# Side-chain variants of a minibinder against a bacterial lyase-family enzyme

The target is a bacterial enzyme of the catechol 2,3-dioxygenase-like lactoylglutathione lyase family: MNITHVRLLTVPVSDQDAAKTFYADRLGFEVVTDQSMGPVRWLQVAPKGAQTSVVLADHMPGVTPGSVQGLILETSDLDGDCERLREAGVEVDGPQDLPWGRQATLTDPDGNGLVLAER

The starting design is a helical minibinder of 83 residues: SNKYEDIMNAFLTYYLPEFKAEEVLEMFESAVKIEDEELMRELIKQTLRRISREKIEEVLDLIEEEEDEELYELVMEILEEIQ

Modelled complex:
């Protein structure tokens, strides 16, 4: 097998403008593409320099907005990120010490589940 | 290297099977605004290759109802290239 990486992950959202604000302004993701084609708005965001992008999609066939759980994001400063998110009004659970490392959990505007993990 | 490559692939693979004729028409109306004419034509061609003859006829009927003669001629031209 010669698979090298995951290029895109789709996260189902109900309001792409609200999702853009959360992922770009609160989590600090870059907007890779924000373009409409017909009834589809292609909204792609990613951490700077990442190989994997997140597509924030609002009309995924058979998928409910907010239905993704366990999207794990690595951070070099978990305490600082939690503080910044709380100051911006984002509810954050943790940090919590686990056998595999420190992490915090939060949700996006639709309830998609996110984990911030410190290594 | 083309910024449209991921969008086109997702459209043709994930979204198009669920689109009705009206949504296909909306995609074609968006496609004709693409500055890269070769890319625009390729998107329409690959869409037409993937939908049924019955759906193609429904799309053409909708284009006629909107009186968009330029789009109708473009779709017919591309259909002839596919043959």
């Amino acid at each position: 097998m010669n698979i090298t990486h995951v290029r895109l992950l789709t996260v189902p959202v109900s309001d792409q403008d609200a999702a853009k604000t959360f992922y770009a302004d609160r989590l600090g993701f870059e907007v890779v593409t924000d373009q409409s084609m017909g009834p589809v708005r292609w909204l792609q965001v990613a951490p700077k320099g990442a190989q994997t992008s997140v597509v924030l999609a609002d009309h995924m066939p058979g998928v409910t907005p907010g239905s993704v759980q366990g999207l794990i994001l690595e951070t070099s400063d978990l305490d600082g990120d939690c503080e910044r998110l709380r100051e911006a009004g984002v509810e954050v659970d943790g940090p919590q010490d686990l056998p595999w490392g420190r992490q915090a959990t939060l949700t996006d505007p639709d309830g998609n589940g996110l984990v911030l993990a410190e290594r | 290297s083309n910024k449209y490559e991921d969008i086109m692939n997702a459209f043709l693979t994930y979204y198009l099977p669920e689109f009705k004729a009206e949504e296909v028409l909306e995609m074609f109306e968006s496609a004709v605004k693409i500055e890269d004419e070769e890319l625009m034509r390729e998107l329409i061609k690959q869409t037409l290759r993937r939908i049924s003859r019955e759906k193609i006829e429904e799309v053409l009927d909708l284009i006629e109802e909107e009186e968009d003669e330029e789009l109708y001629e473009l779709v017919m031209e591309i259909l002839e290239e596919i043959q």

The site spans target strand residues L8, Q35 to M37, V40 and W42, with loops carrying R7, G38, P39 and D58 to P61. The binder meets it mainly with its first two helices. All structures and outcomes here are computed, and no binding was measured. Every edit is to the binder, and each design is compared with the best so far, called the working design.

## Helices 1 and 2 around target M37

The first design carries A10I and F11I, and the modelled interaction gets much stronger. Binder I10 keeps alanine's contact with target W42 while offering more nonpolar surface. Binder F11 had no consistent partner, whereas I11 lies against target M37 and V40. Binder Y14 also picks up target M60, and binder E26 reaches target G38. Fuller hydrophobic packing probably explains the gain, though neither edit can be credited alone. This becomes the working design.

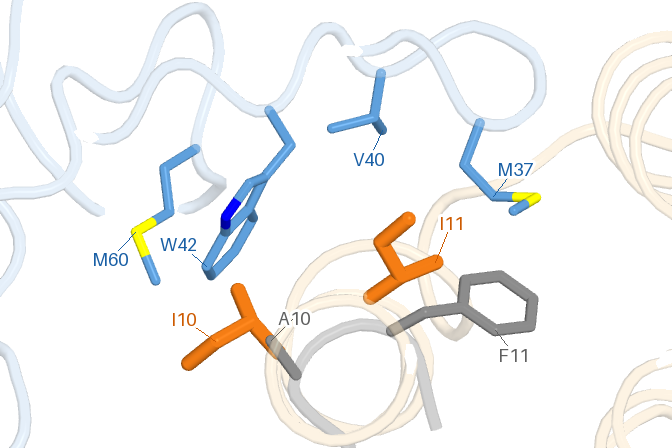
A10I and F11I beside target M37, V40, W42 and M60, with old side chains gray, new ones orange and target residues blue. Each close-up shows one of several predicted models, with close polar atoms joined by dashes; the text follows the consensus of the predictions, so the two can differ.

F19S with E26D is predicted to be severely damaging. Binder F19 had covered target P39 and V40, and binder E26 had rested on target G38 and P39. The variant cannot be placed reliably, so its contacts are unknown, but shortening both side chains may strip away support for this target loop.

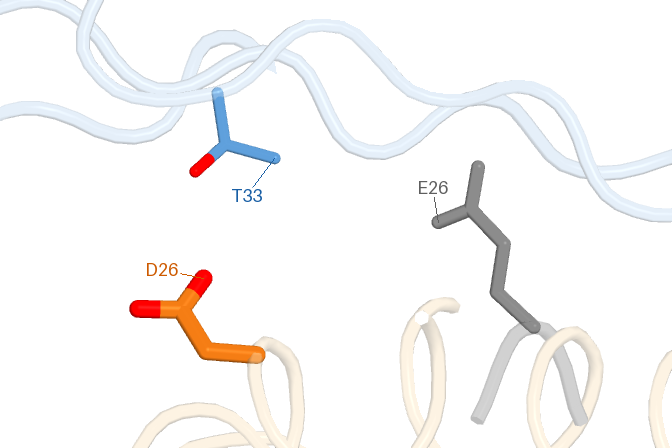
E26D with target T33, the old binder laid onto the new pose.

For I7M and L43M, the predicted effect is positive. Binder position 7 still contacts target M37 and W42, and binder position 43, on helix 3, still meets target M37. With the partners unchanged, flexible methionines may simply fit the space better. Both edits are carried forward.

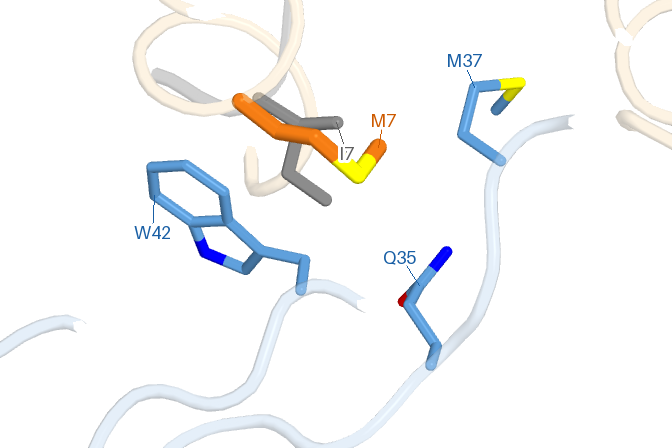
I7M among target Q35, M37 and W42.

On helix 2, E23M with M27H leaves the modelled interaction about the same. Binder M23 lies on target P39 as glutamate did, suggesting that this contact needs no charge. Binder H27 keeps target M37 but loses G38, while binder Y4 gains a hydrogen bond to target Q35. Neither edit is kept.

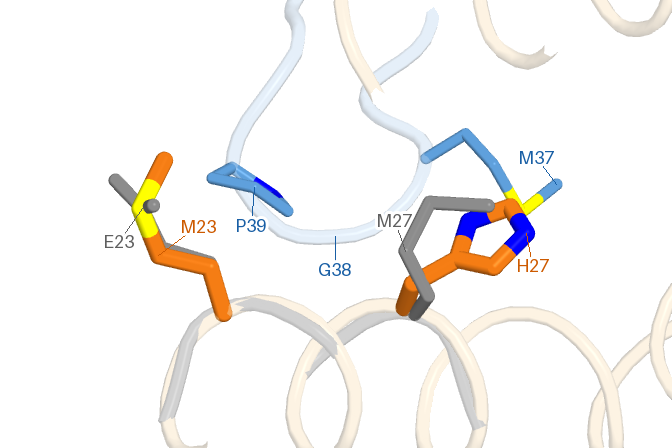
M27H and E23M along target M37, G38 and P39.

## The ends of helix 1 and the far end of helix 2

Pairing M7L with Y15F is computed to be strongly unfavorable. Binder L7 retains target M37 and W42, and binder F15 retains target V40, H59, M60 and P61. Without the tyrosine hydroxyl, however, the hydrogen bond to the backbone of target D58 disappears. That is a plausible cause, apparently outweighing new packing elsewhere, although leucine's branched shape may contribute.

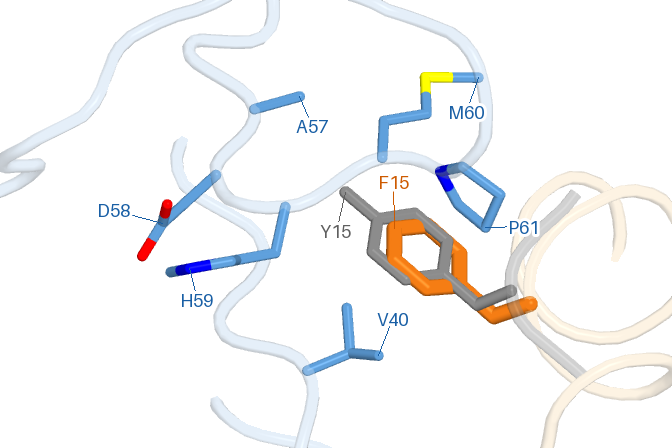
Y15F beside target V40 and A57 through P61.

With D6H and A31P, the modelled interaction gets much weaker. Binder D6 had formed a salt bridge with target R7 and leaned on target L8. Histidine reaches both, but trades the salt bridge for a hydrogen bond. Binder P31 loses alanine's faint contact with target M37, and binder Y4 also leaves that residue. Either the lost charge or a proline disturbing helix 2 could be responsible.

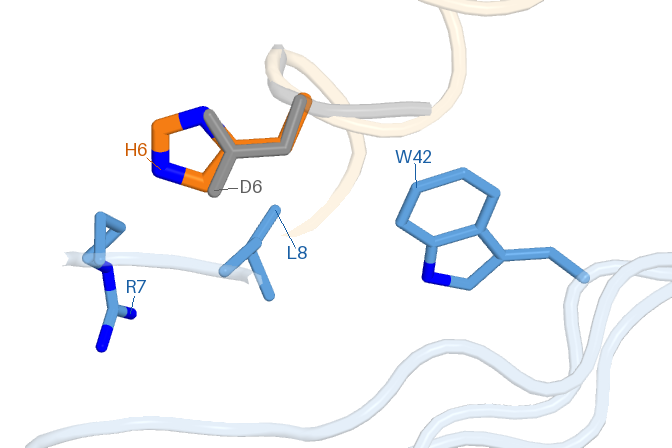
D6H near target R7, L8 and W42.

The design with A31V and I34V is superior by the score. Binder position 31 only grazes target M37 before and after, and binder position 34 loses its own glancing contact there, so the contacts do not explain the gain. Both valines join the working design.

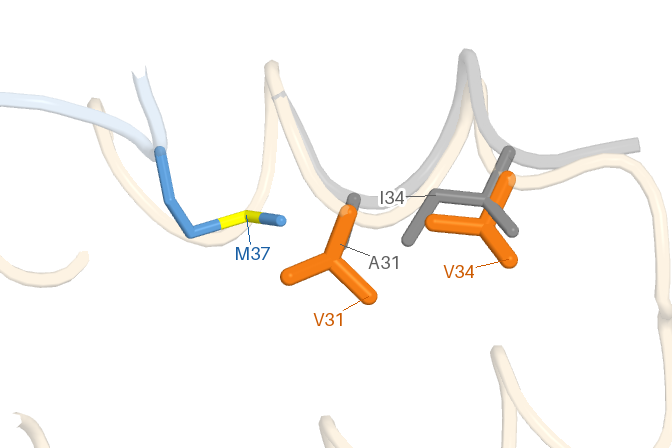
A31V and I34V with target M37.

K3Q and M76K are predicted to be tolerated, with no clear change. Neither position had a lasting contact. Binder Q3 now brushes target Q35, while binder K76, on helix 5, still has no partner, which fits the neutral result. The working design stays as it is.

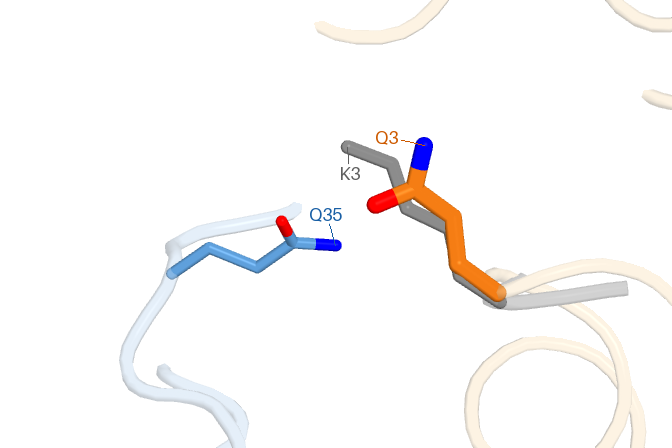
K3Q near target Q35.

## The start of helix 1 and target R7

Y4Q with D6W has a strongly negative predicted effect. Binder Y4 had lain against target M37, whereas glutamine only skims target Q35. Binder W6 contacts target R7 and L8 but cannot form a salt bridge, and the neighboring bridge from binder E5 to target R7 goes too. Binder Y15 and M43 also lose packing, suggesting a disturbance that spreads across the interface.

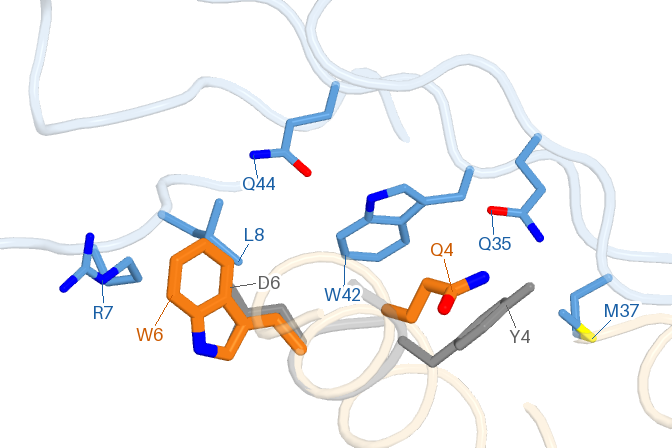
D6W and Y4Q with target R7, L8, Q35, M37, W42 and Q44.

Combining Y4L and V31W gives a design far inferior by the score. Binder L4 hardly reaches target M37, though binder W31 now rests on it. Binder E5 loses its bridge to target R7, and binder M7 loses target Q35. The missing tyrosine ring may be the cause, or the bulky tryptophan may shift the binder.

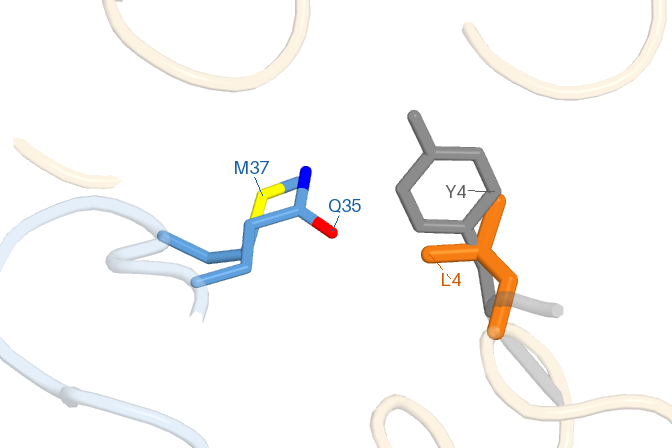
Y4L beside target Q35 and M37.

D6L with E18Q is computed to be unfavorable. Binder Q18 keeps glutamate's contact with target P61. Binder L6 touches target R7 but leaves target L8, and the salt bridges from binder positions 5 and 6 vanish. Lost charge pairing seems the likelier explanation.

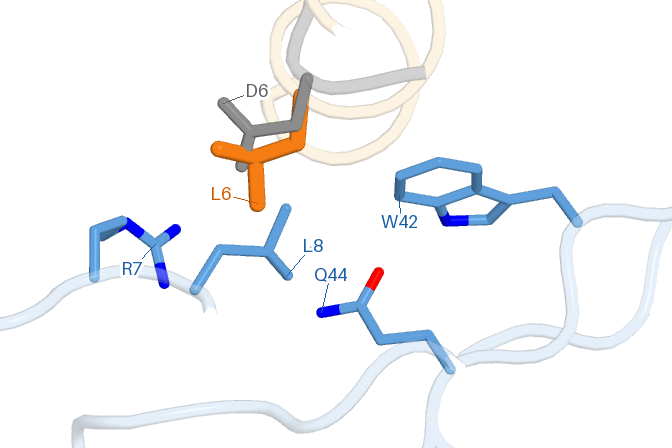
D6L among target R7, L8, W42 and Q44.

The next design has D6E and E26V, and the modelled interaction gets weaker. Binder E6 preserves both the bridge to target R7 and the contact with target L8, while binder V26 holds target G38 but loses P39. Glutamate may be too long at position 6, or valine too short at 26, and this pair cannot tell us which.

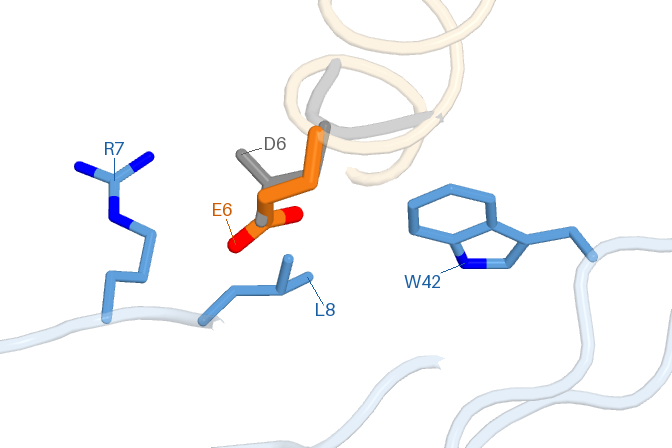
D6E with target R7, L8 and W42.

K3S with D6W is predicted to be damaging. Binder S3 gains only a light touch on target T33. Tryptophan again lies on target R7 and L8, at the expense of the bridges from binder E5 and D6. The setback is smaller than when D6W accompanies Y4Q, which suggests that binder Y4 makes its own contribution.

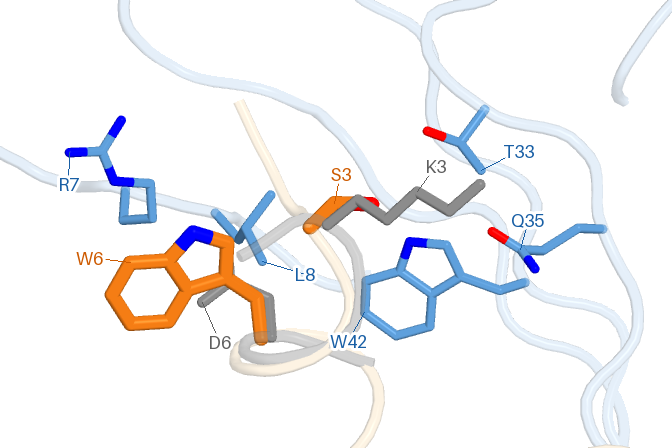
D6W and K3S near target R7, L8, T33, Q35 and W42.

## Along helix 2 and back to helix 1

E26S with S30D is computed to be roughly neutral and is not kept. Binder S26 has only marginal contact with target G38 and P39, where glutamate had packed. Binder D30, like serine, lies against target M37 and hydrogen-bonds to the backbone of target G38. Binder M27 settles more firmly on target M37, perhaps compensating for the shorter residue at 26.

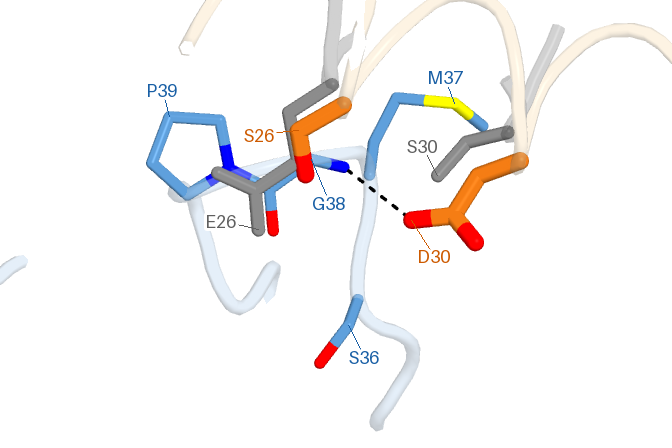
S30D and E26S along target S36 through P39.

The design with K3P and M27L is about level by the score. Binder position 3 still has no regular partner. Binder L27 sits against target M37, where methionine had only brushed that residue and the adjoining loop. The firmer contact brings no evident benefit, and the working design stands.

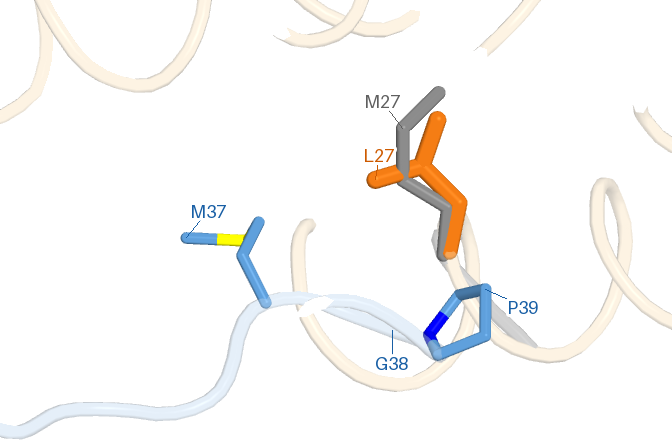
M27L beside target M37, G38 and P39.

For D6P and Y14I, the predicted effect is negative. Binder P6 contacts target W42 in place of R7 and L8, giving up the salt bridge and possibly straining helix 1. Binder I14 scarcely reaches target M60, which tyrosine had covered, and binder Y15 loses target H59. Both ends of the helix may share the cost.

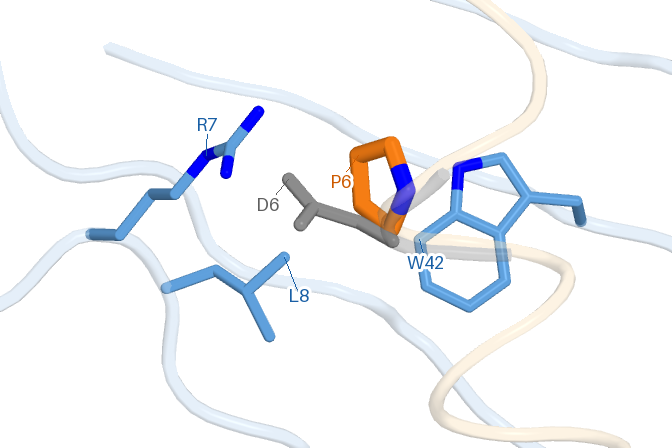
D6P near target R7, L8 and W42.

E29K and V31I are predicted to be tolerated, without gain, and are left behind. Binder position 29 has no stable target contact with either charge, and binder I31 grazes target M37 as valine did. Both seem peripheral to the interface.

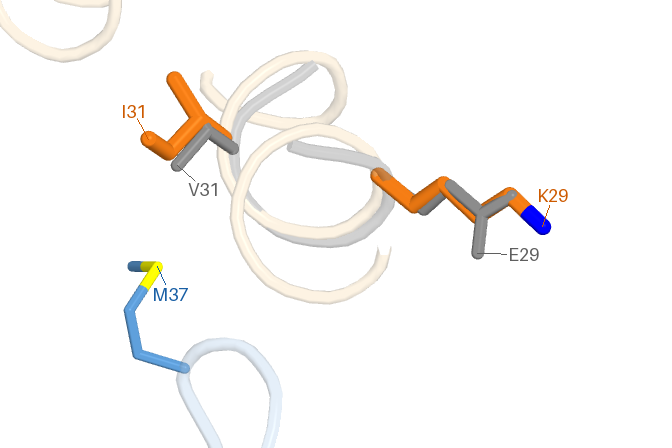
V31I and E29K with target M37.

With Y4H and D6I, the modelled interaction gets far weaker. Binder H4 only skims target Q35 and M37, replacing tyrosine's firmer contact with the latter. Binder I6 meets target R7 and W42, but positions 5 and 6 lose their salt bridges. A new hydrogen bond from binder N2 to target R7 apparently cannot make up for these losses.

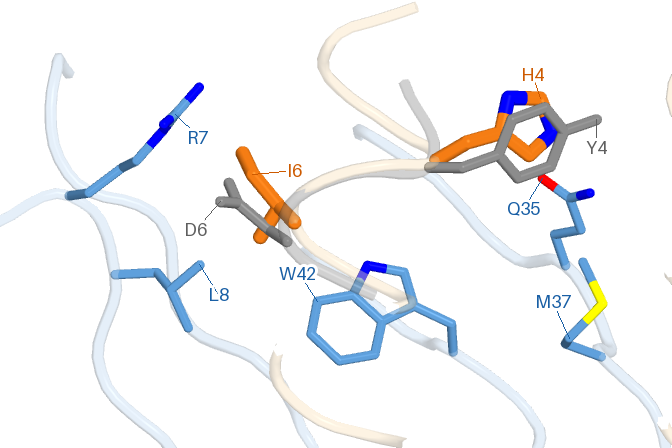
D6I and Y4H among target R7, L8, Q35, M37 and W42.

## The whole interface

The best design combines I7M, A10I, F11I, A31V, I34V and L43M. It is far superior to the start by the score, and its interface is predicted with confidence.

Its sequence is: SNKYEDMMNIILTYYLPEFKAEEVLEMFESVVKVEDEELMREMIKQTLRRISREKIEEVLDLIEEEEDEELYELVMEILEEIQ

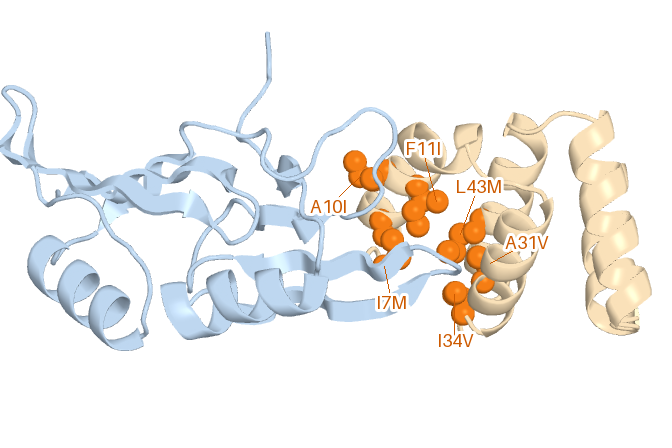
The final complex, with the target pale blue, the binder pale orange and side chains that differ from the start as orange spheres.

The predictions favor a nonpolar surface over target M37, V40 and W42, supplied by binder isoleucines at 10 and 11, methionines at 7 and 43, and tyrosine at 4. Beside it, they favor acidic binder E5 and D6 facing target R7. At the other end of helix 1, binder Y14 covers target M60, and binder Y15 combines ring packing with a hydrogen bond to the target D58 backbone. Binder F19 lays an aromatic ring on target P39 and V40, while a small polar residue at binder 30 meets the target G38 backbone.

Binder positions 3, 23, 27, 29 and 76 appear permissive, and the valine pair at 31 and 34 is favored for unclear reasons. Because edits come in pairs, individual blame remains an inference, but the predictions disfavor designs that replace binder D6, even with glutamate, remove the Y15 hydroxyl, shrink Y4, Y14 or F19, or put proline or tryptophan at 31.